# Designing a minibinder for an RNA 2',3'-cyclic phosphodiesterase

A histidine, part of a histidine-x-threonine motif typical of this enzyme family, marks the binding site on our target, an RNA 2',3'-cyclic phosphodiesterase from Legionellaceae. All structures and outcomes here are computed, and none has been tested experimentally.

Target sequence: MHTLRVFFAILFPSKTHVELANYLHALQEVFSPDCIRWVQPEKMHITLQFLGNLPQAQLMQVTENVRTALTNQPAFQLELGHLEWFPTAHRPKVVSLGIQPEAPLAKLSATMGNVLISLNVPIETRPFRAHLTLGRLMRNKIPKELLKTMTVPVFSPINVTKIYLIESRPEKGEQNYYSLAEFKLLAGMVS

Starting 65-residue binder: MEGLTLLEERKLALKIKRALPGLADDELFDILSEVFPQKDADEMVSFVEFVIFSTENGKDKIYLD

Computed backbone of the complex, before any changes:
Amino acid sequence: MHTLRVFFAILFPSKTHVELANYLHALQEVFSPDCIRWVQPEKMHITLQFLGNLPQAQLMQVTENVRTALTNQPAFQLELGHLEWFPTAHRPKVVSLGIQPEAPLAKLSATMGNVLISLNVPIETRPFRAHLTLGRLMRNKIPKELLKTMTVPVFSPINVTKIYLIESRPEKGEQNYYSLAEFKLLAGMVS
Amino acid sequence: MEGLTLLEERKLALKIKRALPGLADDELFDILSEVFPQKDADEMVSFVEFVIFSTENGKDKIYLD
């Protein structure tokens, strides 16, 4: 059975990649290189749904049903916010930026989730938690209090006009991402 | 583990946790990261949280027939 590793995500414009790259340089001066494996800015994204290994034969069905479900979903604007430990400060696995507003992201995630359920594709059933991963924690040597003291710049607002279906391919010891499909949101008549 | 669907991956992970009943959550995370090296950190966090939540709430039986 041929499968593709896929997830639905929001990607960032070049301006946001530049802003994130600049912030990453600042973070790298504070944290030891052995503590955090930073995500390359061009690979940063907001995940809306993980599908895992999807049978290639099901890809077209998933894509077209999600496209239909998203036809009338409005575009919206996001802001990147606080630096935080994820999933929790008590047991952190990644350092991330919070995202506001969360409601339109949660609605997109749920809309796609309902399609996936109807196609018998398993999904995450726990509440959606919007975040942007900056790096993976490598060991227990993390000064948890440090994040609260760090300055977070004001990032440019992000206009979300498209959702992407992304294939993850492990190549030469890294994860590489390839866009398989785009889903245009309804142009904002009020924005 | 090539070609396993997310459901099959979840079943395998639950079997591993059942086979290792004294395992701390961080140890489980490390082991499952070795078994599923293709999952990035975000996916792995979500995946391990599923396994822990399912076991603590007795829902693992739904998957382990």

Each round makes replacements in the binder and compares the variant with the reference, the best design so far.

## Round 1: E9Q

E9, in helix 1, forms a salt bridge with target R5 and a hydrogen bond with target N53. Does E9Q send predicted binding up, down, or leave it flat?

Result: Down. Q9 only grazes N53, and the neutral amide gives up the salt bridge, which probably explains the loss.

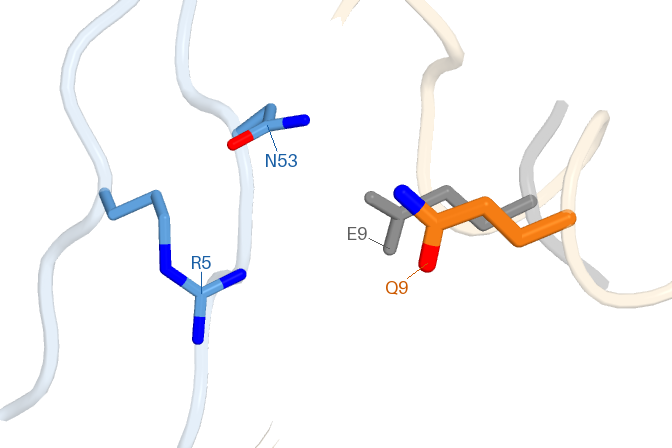
E9Q near target R5 and N53, with the old side chain gray, the new one orange and target residues blue. Each close-up shows one of several predicted models, with close polar atoms joined by dashes; the text counts only contacts that most of the models share.

## Round 2: Q38E/S46N

Loop residue Q38 rests on target R5 and makes a backbone hydrogen bond with Q175. S46, in helix 3, touches target F50 and hydrogen-bonds to E124 and the R126 backbone. Is there any predicted binding penalty?

Result: None; it's a bonus, and this becomes the reference. E38 keeps the Q175 bond, while N46 keeps F50 and R126. The pose shifts, pairing binder R10 with target E124. Neither replacement can be credited alone.

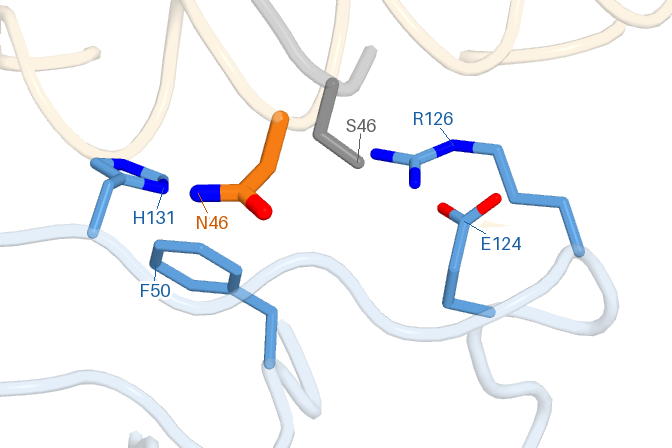
S46N among target F50, E124, R126 and H131.

## Round 3: E38L/A41V

E38 holds target Q175 through a backbone bond; A41, in helix 3, grazes target T133 and R136. Does this pair render the binder less effective in the model?

Result: Yes, less effective. L38 adds packing on target R5 and P170, and V41 on R136, but the pose moves and binder D26 loses packing on target R91 and K93. Local gains may cost a better fit elsewhere.

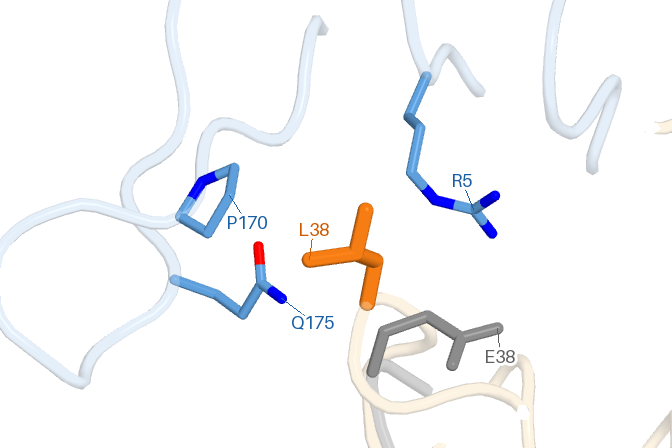
E38L beside target R5, P170 and Q175.

## Round 4: F29H/A41L

F29, in helix 2, packs against target F86, K93, V94 and R136, while A41 skims T133 and R136. In predicted binding, is this an improvement or a regression?

Result: A large regression. The model cannot place the binder reliably. Histidine is smaller and more polar than phenylalanine and may suit that greasy patch poorly, though this pair cannot separate the two effects.

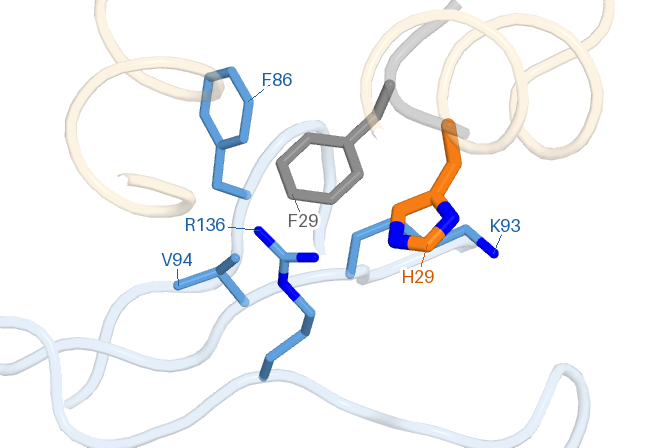
F29H laid onto the earlier pose, by target F86, K93, V94 and R136.

## Round 5: D40E/I52V

Loop residue D40 leans on target Q175 and hydrogen-bonds to Y177. I52, in helix 3, brushes target F86. Is predicted binding up, down, or flat?

Result: Far down, with no trustworthy pose. A longer acid might misplace the Y177 bond, or a smaller valine might loosen the binder's own packing.

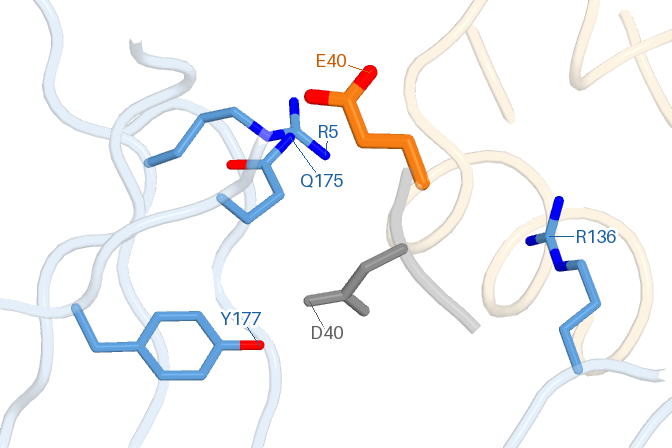
D40E laid onto the earlier pose, near target R5, R136, Q175 and Y177.

## Round 6: E49D/F53L

In helix 3, E49 packs on target F86 and R126 and forms salt bridges with R126 and R129. Binder F53 also lies against R126. Does the model assign any binding penalty?

Result: Yes, a heavy one. In a shifted pose, D49 retains only R126 and L53 has no lasting contact. Both side chains shrink, so lost reach is a plausible cause.

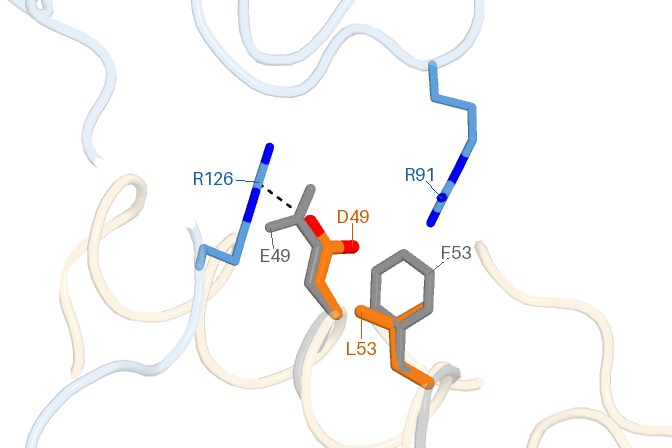
E49D/F53L near target R91 and R126, with the old binder laid onto the new pose.

## Round 7: E27Y

E27, in helix 2, has only a glancing contact with target R91. Is the E27Y binder predicted to be less effective?

Result: Yes, less effective. Y27 finds no steady partner, and the bridge from binder R10 to target E124 disappears. The acid may help near this basic patch, but the contacts give no clear explanation.

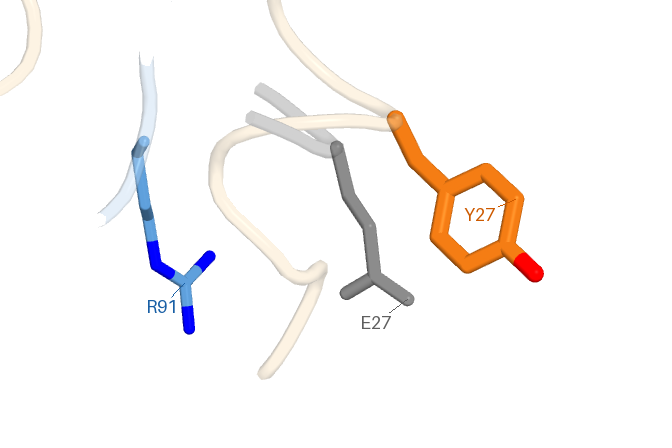
E27Y near target R91.

## Round 8: F53D

The ring of binder F53 rests on target R126. Is F53D a predicted improvement or a regression?

Result: A regression. D53 forms a salt bridge with R126, yet the pose shifts and binder E9 loses its bridge to target R5. An exposed charge pair seems a poor substitute for aromatic packing here.

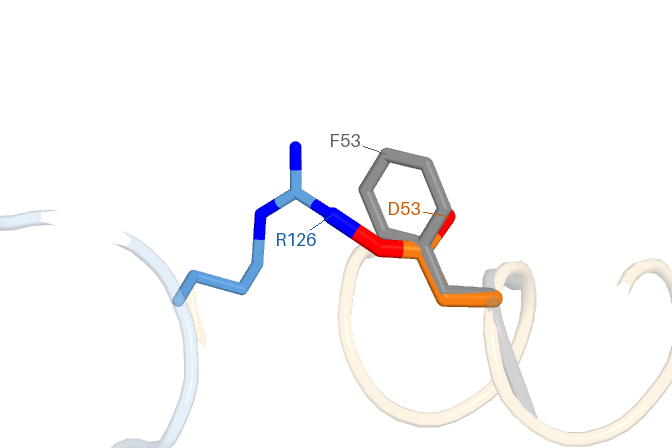
F53D beside target R126, with the old binder laid onto the new pose.

## Round 9: D42A

D42, in helix 3, hydrogen-bonds to target T47, H131 and T133. Does D42A leave computed binding up, down, or flat?

Result: About flat, and the reference stays. A42 merely brushes target H45 and T133. The aspartate's bonds may only just repay the cost of stripping water from its charge.

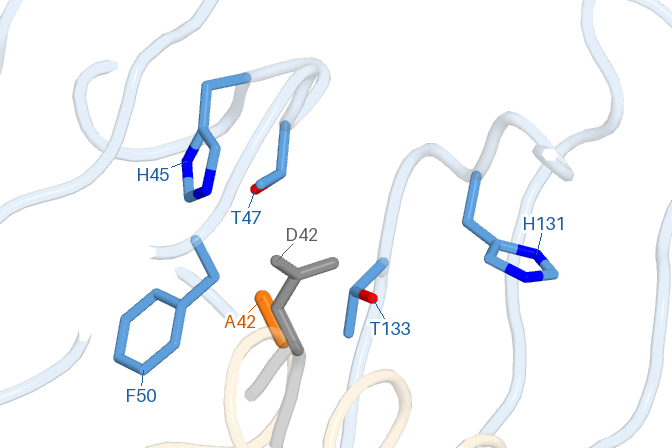
D42A among target H45, T47, F50, H131 and T133.

## Round 10: D26K/E27A

In helix 2, D26 packs on target R91 and K93 and forms a salt bridge with R91, which E27 grazes. Is any binding penalty expected?

Result: Yes, a large one. The pose changes: K26 barely reaches target M138 and N140, A27 makes no stable contact, and binder F29 leaves target F86 and V94. Removing acids and adding a lysine probably conflicts with this positive surface.

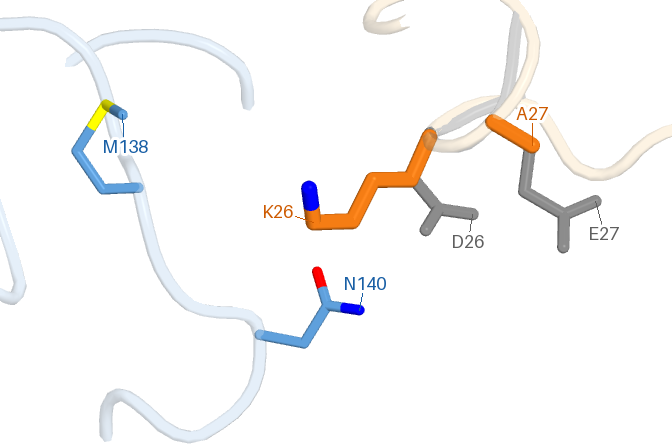
D26K/E27A near target M138 and N140, with the old binder laid onto the new pose.

## Round 11: R10K/A41V

R10, in helix 1, hydrogen-bonds to the backbone of target I123, packs on I123 and E124, and pairs with E124's charge. A41 skims target T133 and R136. Does the pair make the modelled binder less effective?

Result: Yes, less effective. V41 packs on R136, but K10 holds nothing steadily and the pose shifts. Valine also features in round 3's loss and is a poor helix former, though neither round isolates it.

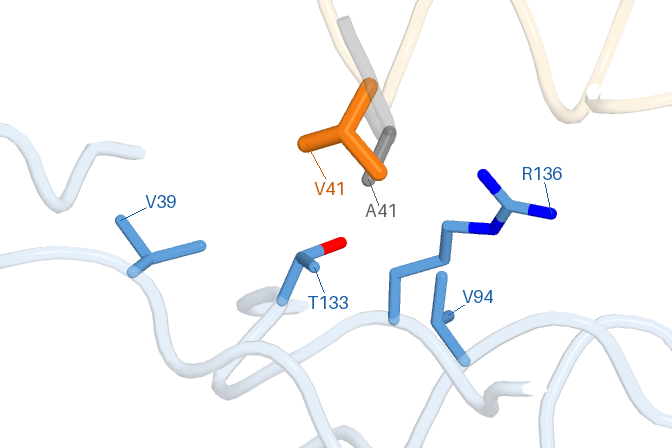
A41V among target V39, V94, T133 and R136.

## Round 12: A41L/E49M

A41 scarcely meets target T133 and R136; E49 packs on target F86 and R126 and bridges to R126 and R129. Does the model see an improvement or a regression?

Result: An improvement, and the new reference. L41 packs on target V94, T133, G135 and R136, and M49 on F86, R126 and H131. Nonpolar packing appears to outweigh the lost salt bridges, although the credit is shared. Since leucine fits here, F29H becomes the likelier cause of round 4's loss.

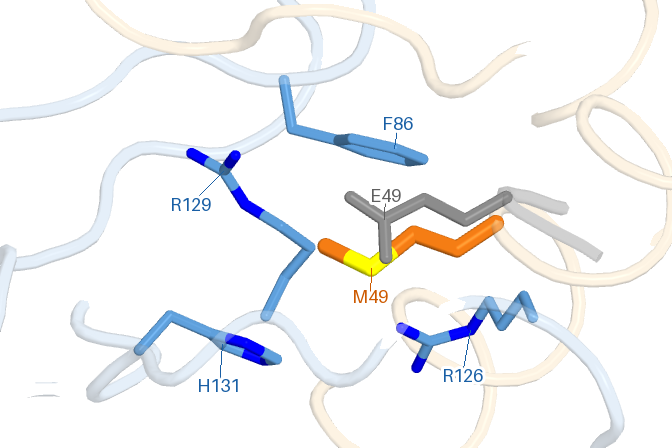
E49M among target F86, R126, R129 and H131.

## Round 13: F50Y/F53D

In helix 3, binder F50 lightly touches target E124, T125 and R126, and binder F53 packs on R126 and P127. Is predicted binding up, down, or flat?

Result: Sharply down. Both new residues only graze R126, and the shifted pose pulls binder D25 and D26 off target P87. F53D is unfavorable alone in round 8, so it probably contributes; the tyrosine's share is unknown.

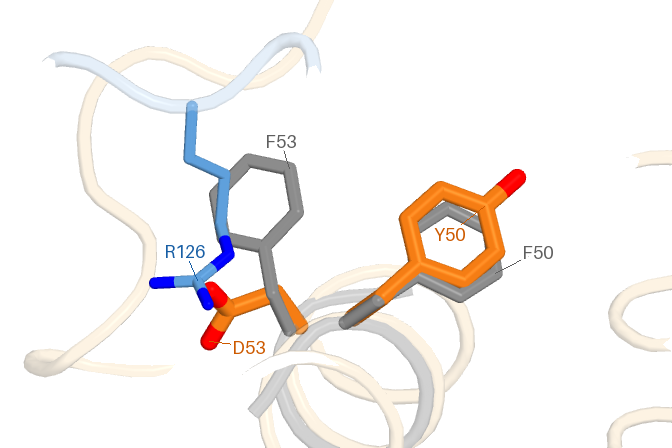
F50Y/F53D near target R126, with the old binder laid onto the new pose.

## Round 14: R10I

R10 now bonds to the backbone of target I123 and rests on E124, without a salt bridge. Does R10I carry any predicted penalty?

Result: None; it's a gain, and the reference now includes it. I10 itself hardly touches I123, but binder L6 gains packing on target P122, I123 and E124. The benefit looks indirect, with a compact nonpolar neighbor letting L6 settle against this loop.

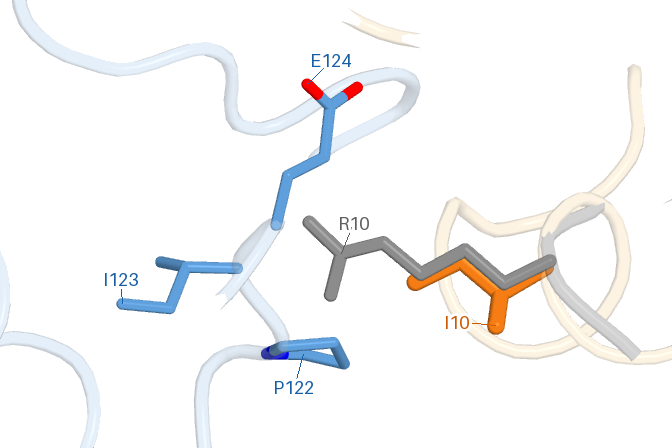
R10I beside target P122, I123 and E124.

## Round 15: D42M

D42 now hydrogen-bonds to target H45, T47, H131 and T133. Is D42M expected to make the binder less effective?

Result: Yes, less effective. M42 trades those bonds for packing on target V39, K43, H45, T133 and Y177, while binder L6 loses target P122. Given that alanine is tolerated in round 9, bulk in this polar pocket is a likelier problem than the missing bonds.

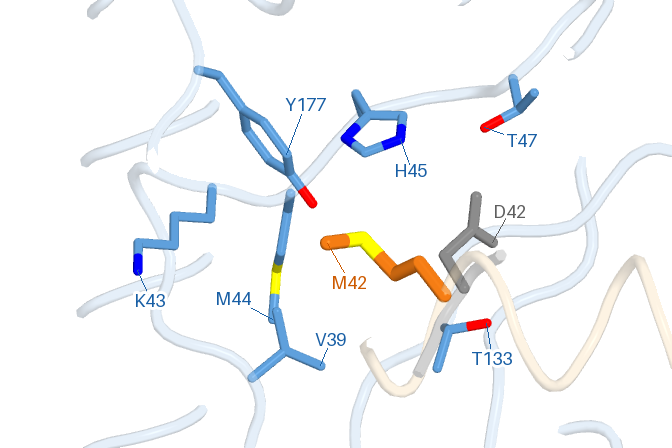
D42M among target V39, K43, H45, T47, T133 and Y177.

## Round 16: F50R

Binder F50 now packs on target E124 and T125. In computed binding, is F50R an improvement or a regression?

Result: A regression. R50 touches E124 and R126 but forms no salt bridge, and binder L6 loses target P122 and E124. A positive charge beside R126 may unsettle the fit along this loop.

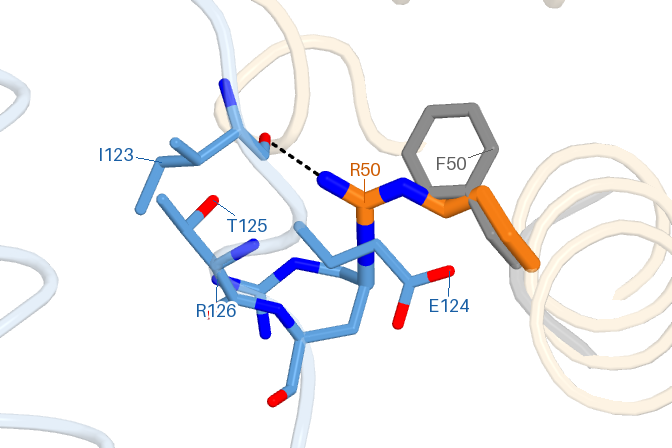
F50R beside target I123, E124, T125 and R126.

## Round 17: E2S/T5N

In the binder's opening loop, E2 brushes target M1, H2 and T3, and T5 brushes target N53. Is modelled binding up, down, or flat?

Result: Essentially flat, so the reference is kept. S2 has no regular partner and N5 still grazes N53. These peripheral side chains apparently contribute little.

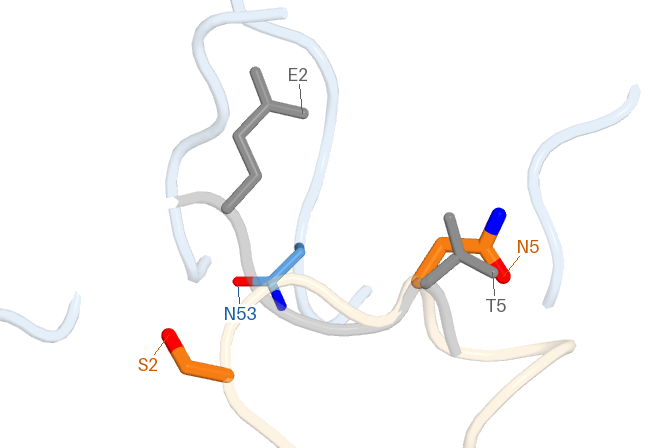
E2S/T5N near target N53, with the old binder laid onto the new pose.

## Round 18: V45A/F53M

V45, in helix 3, packs on target F86, V94 and H131; binder F53 covers target R126 and P127. Is a binding penalty predicted?

Result: Yes, a penalty. A45 retains only V94, M53 only R126, and binder M49 loses target H131. Thinner packing is the likely reason, though either replacement could be responsible.

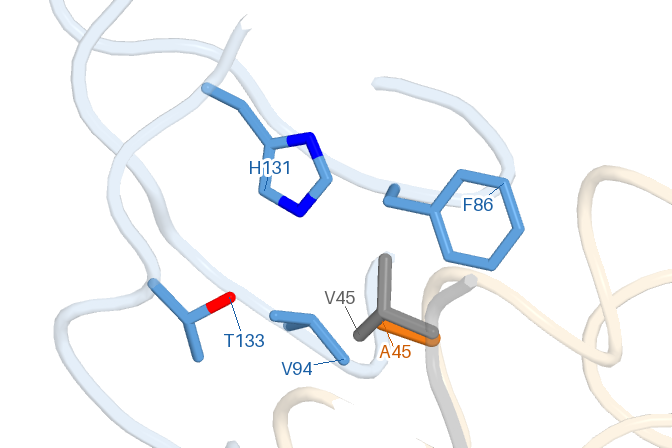
V45A among target F86, V94, H131 and T133.

## The final design

The best design comes from round 14 and carries R10I/Q38E/A41L/S46N/E49M. It is predicted to bind far better than the start, with a confidently modelled interface.

Final sequence: MEGLTLLEEIKLALKIKRALPGLADDELFDILSEVFPEKDLDEMVNFVMFVIFSTENGKDKIYLD

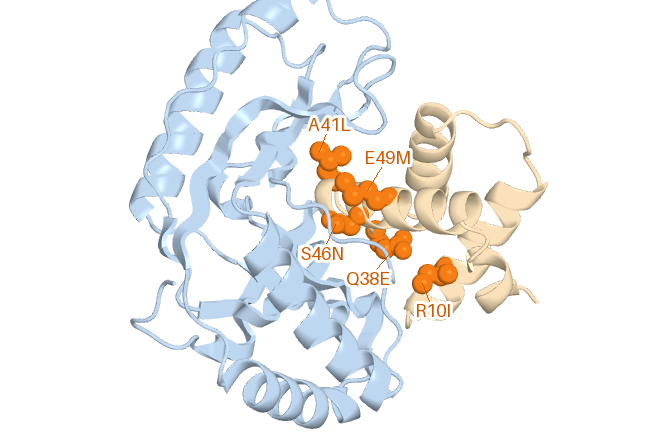
The final complex, with the target pale blue, the binder pale orange and side chains that differ from the start as orange spheres.

## What this target wants

The predictions favor a nonpolar center. Binder F29, L41, V45 and M49 cover the surface around target F86, V94, H131 and T133, although their evidence comes from paired replacements. Along the target loop from P122 to P127, they favor binder L6 with isoleucine at 10, and phenylalanines at 50 and 53.

Acids suit the basic rim: binder E9 and E43 face target R5, D26 faces R91, and D30 faces K93 and R136. Binder D40 bonds to target Y177, and N46 to R126. Position 42 takes a small residue, either aspartate or alanine, while positions 2 and 5 appear tolerant.

The predictions discourage neutralizing binder E9, putting tyrosine at 27, methionine at 42, or charges at 50 and 53. Paired results also caution against histidine at 29, lysine at 26 and valine at 41. A new contact counts for little if the surrounding fit suffers.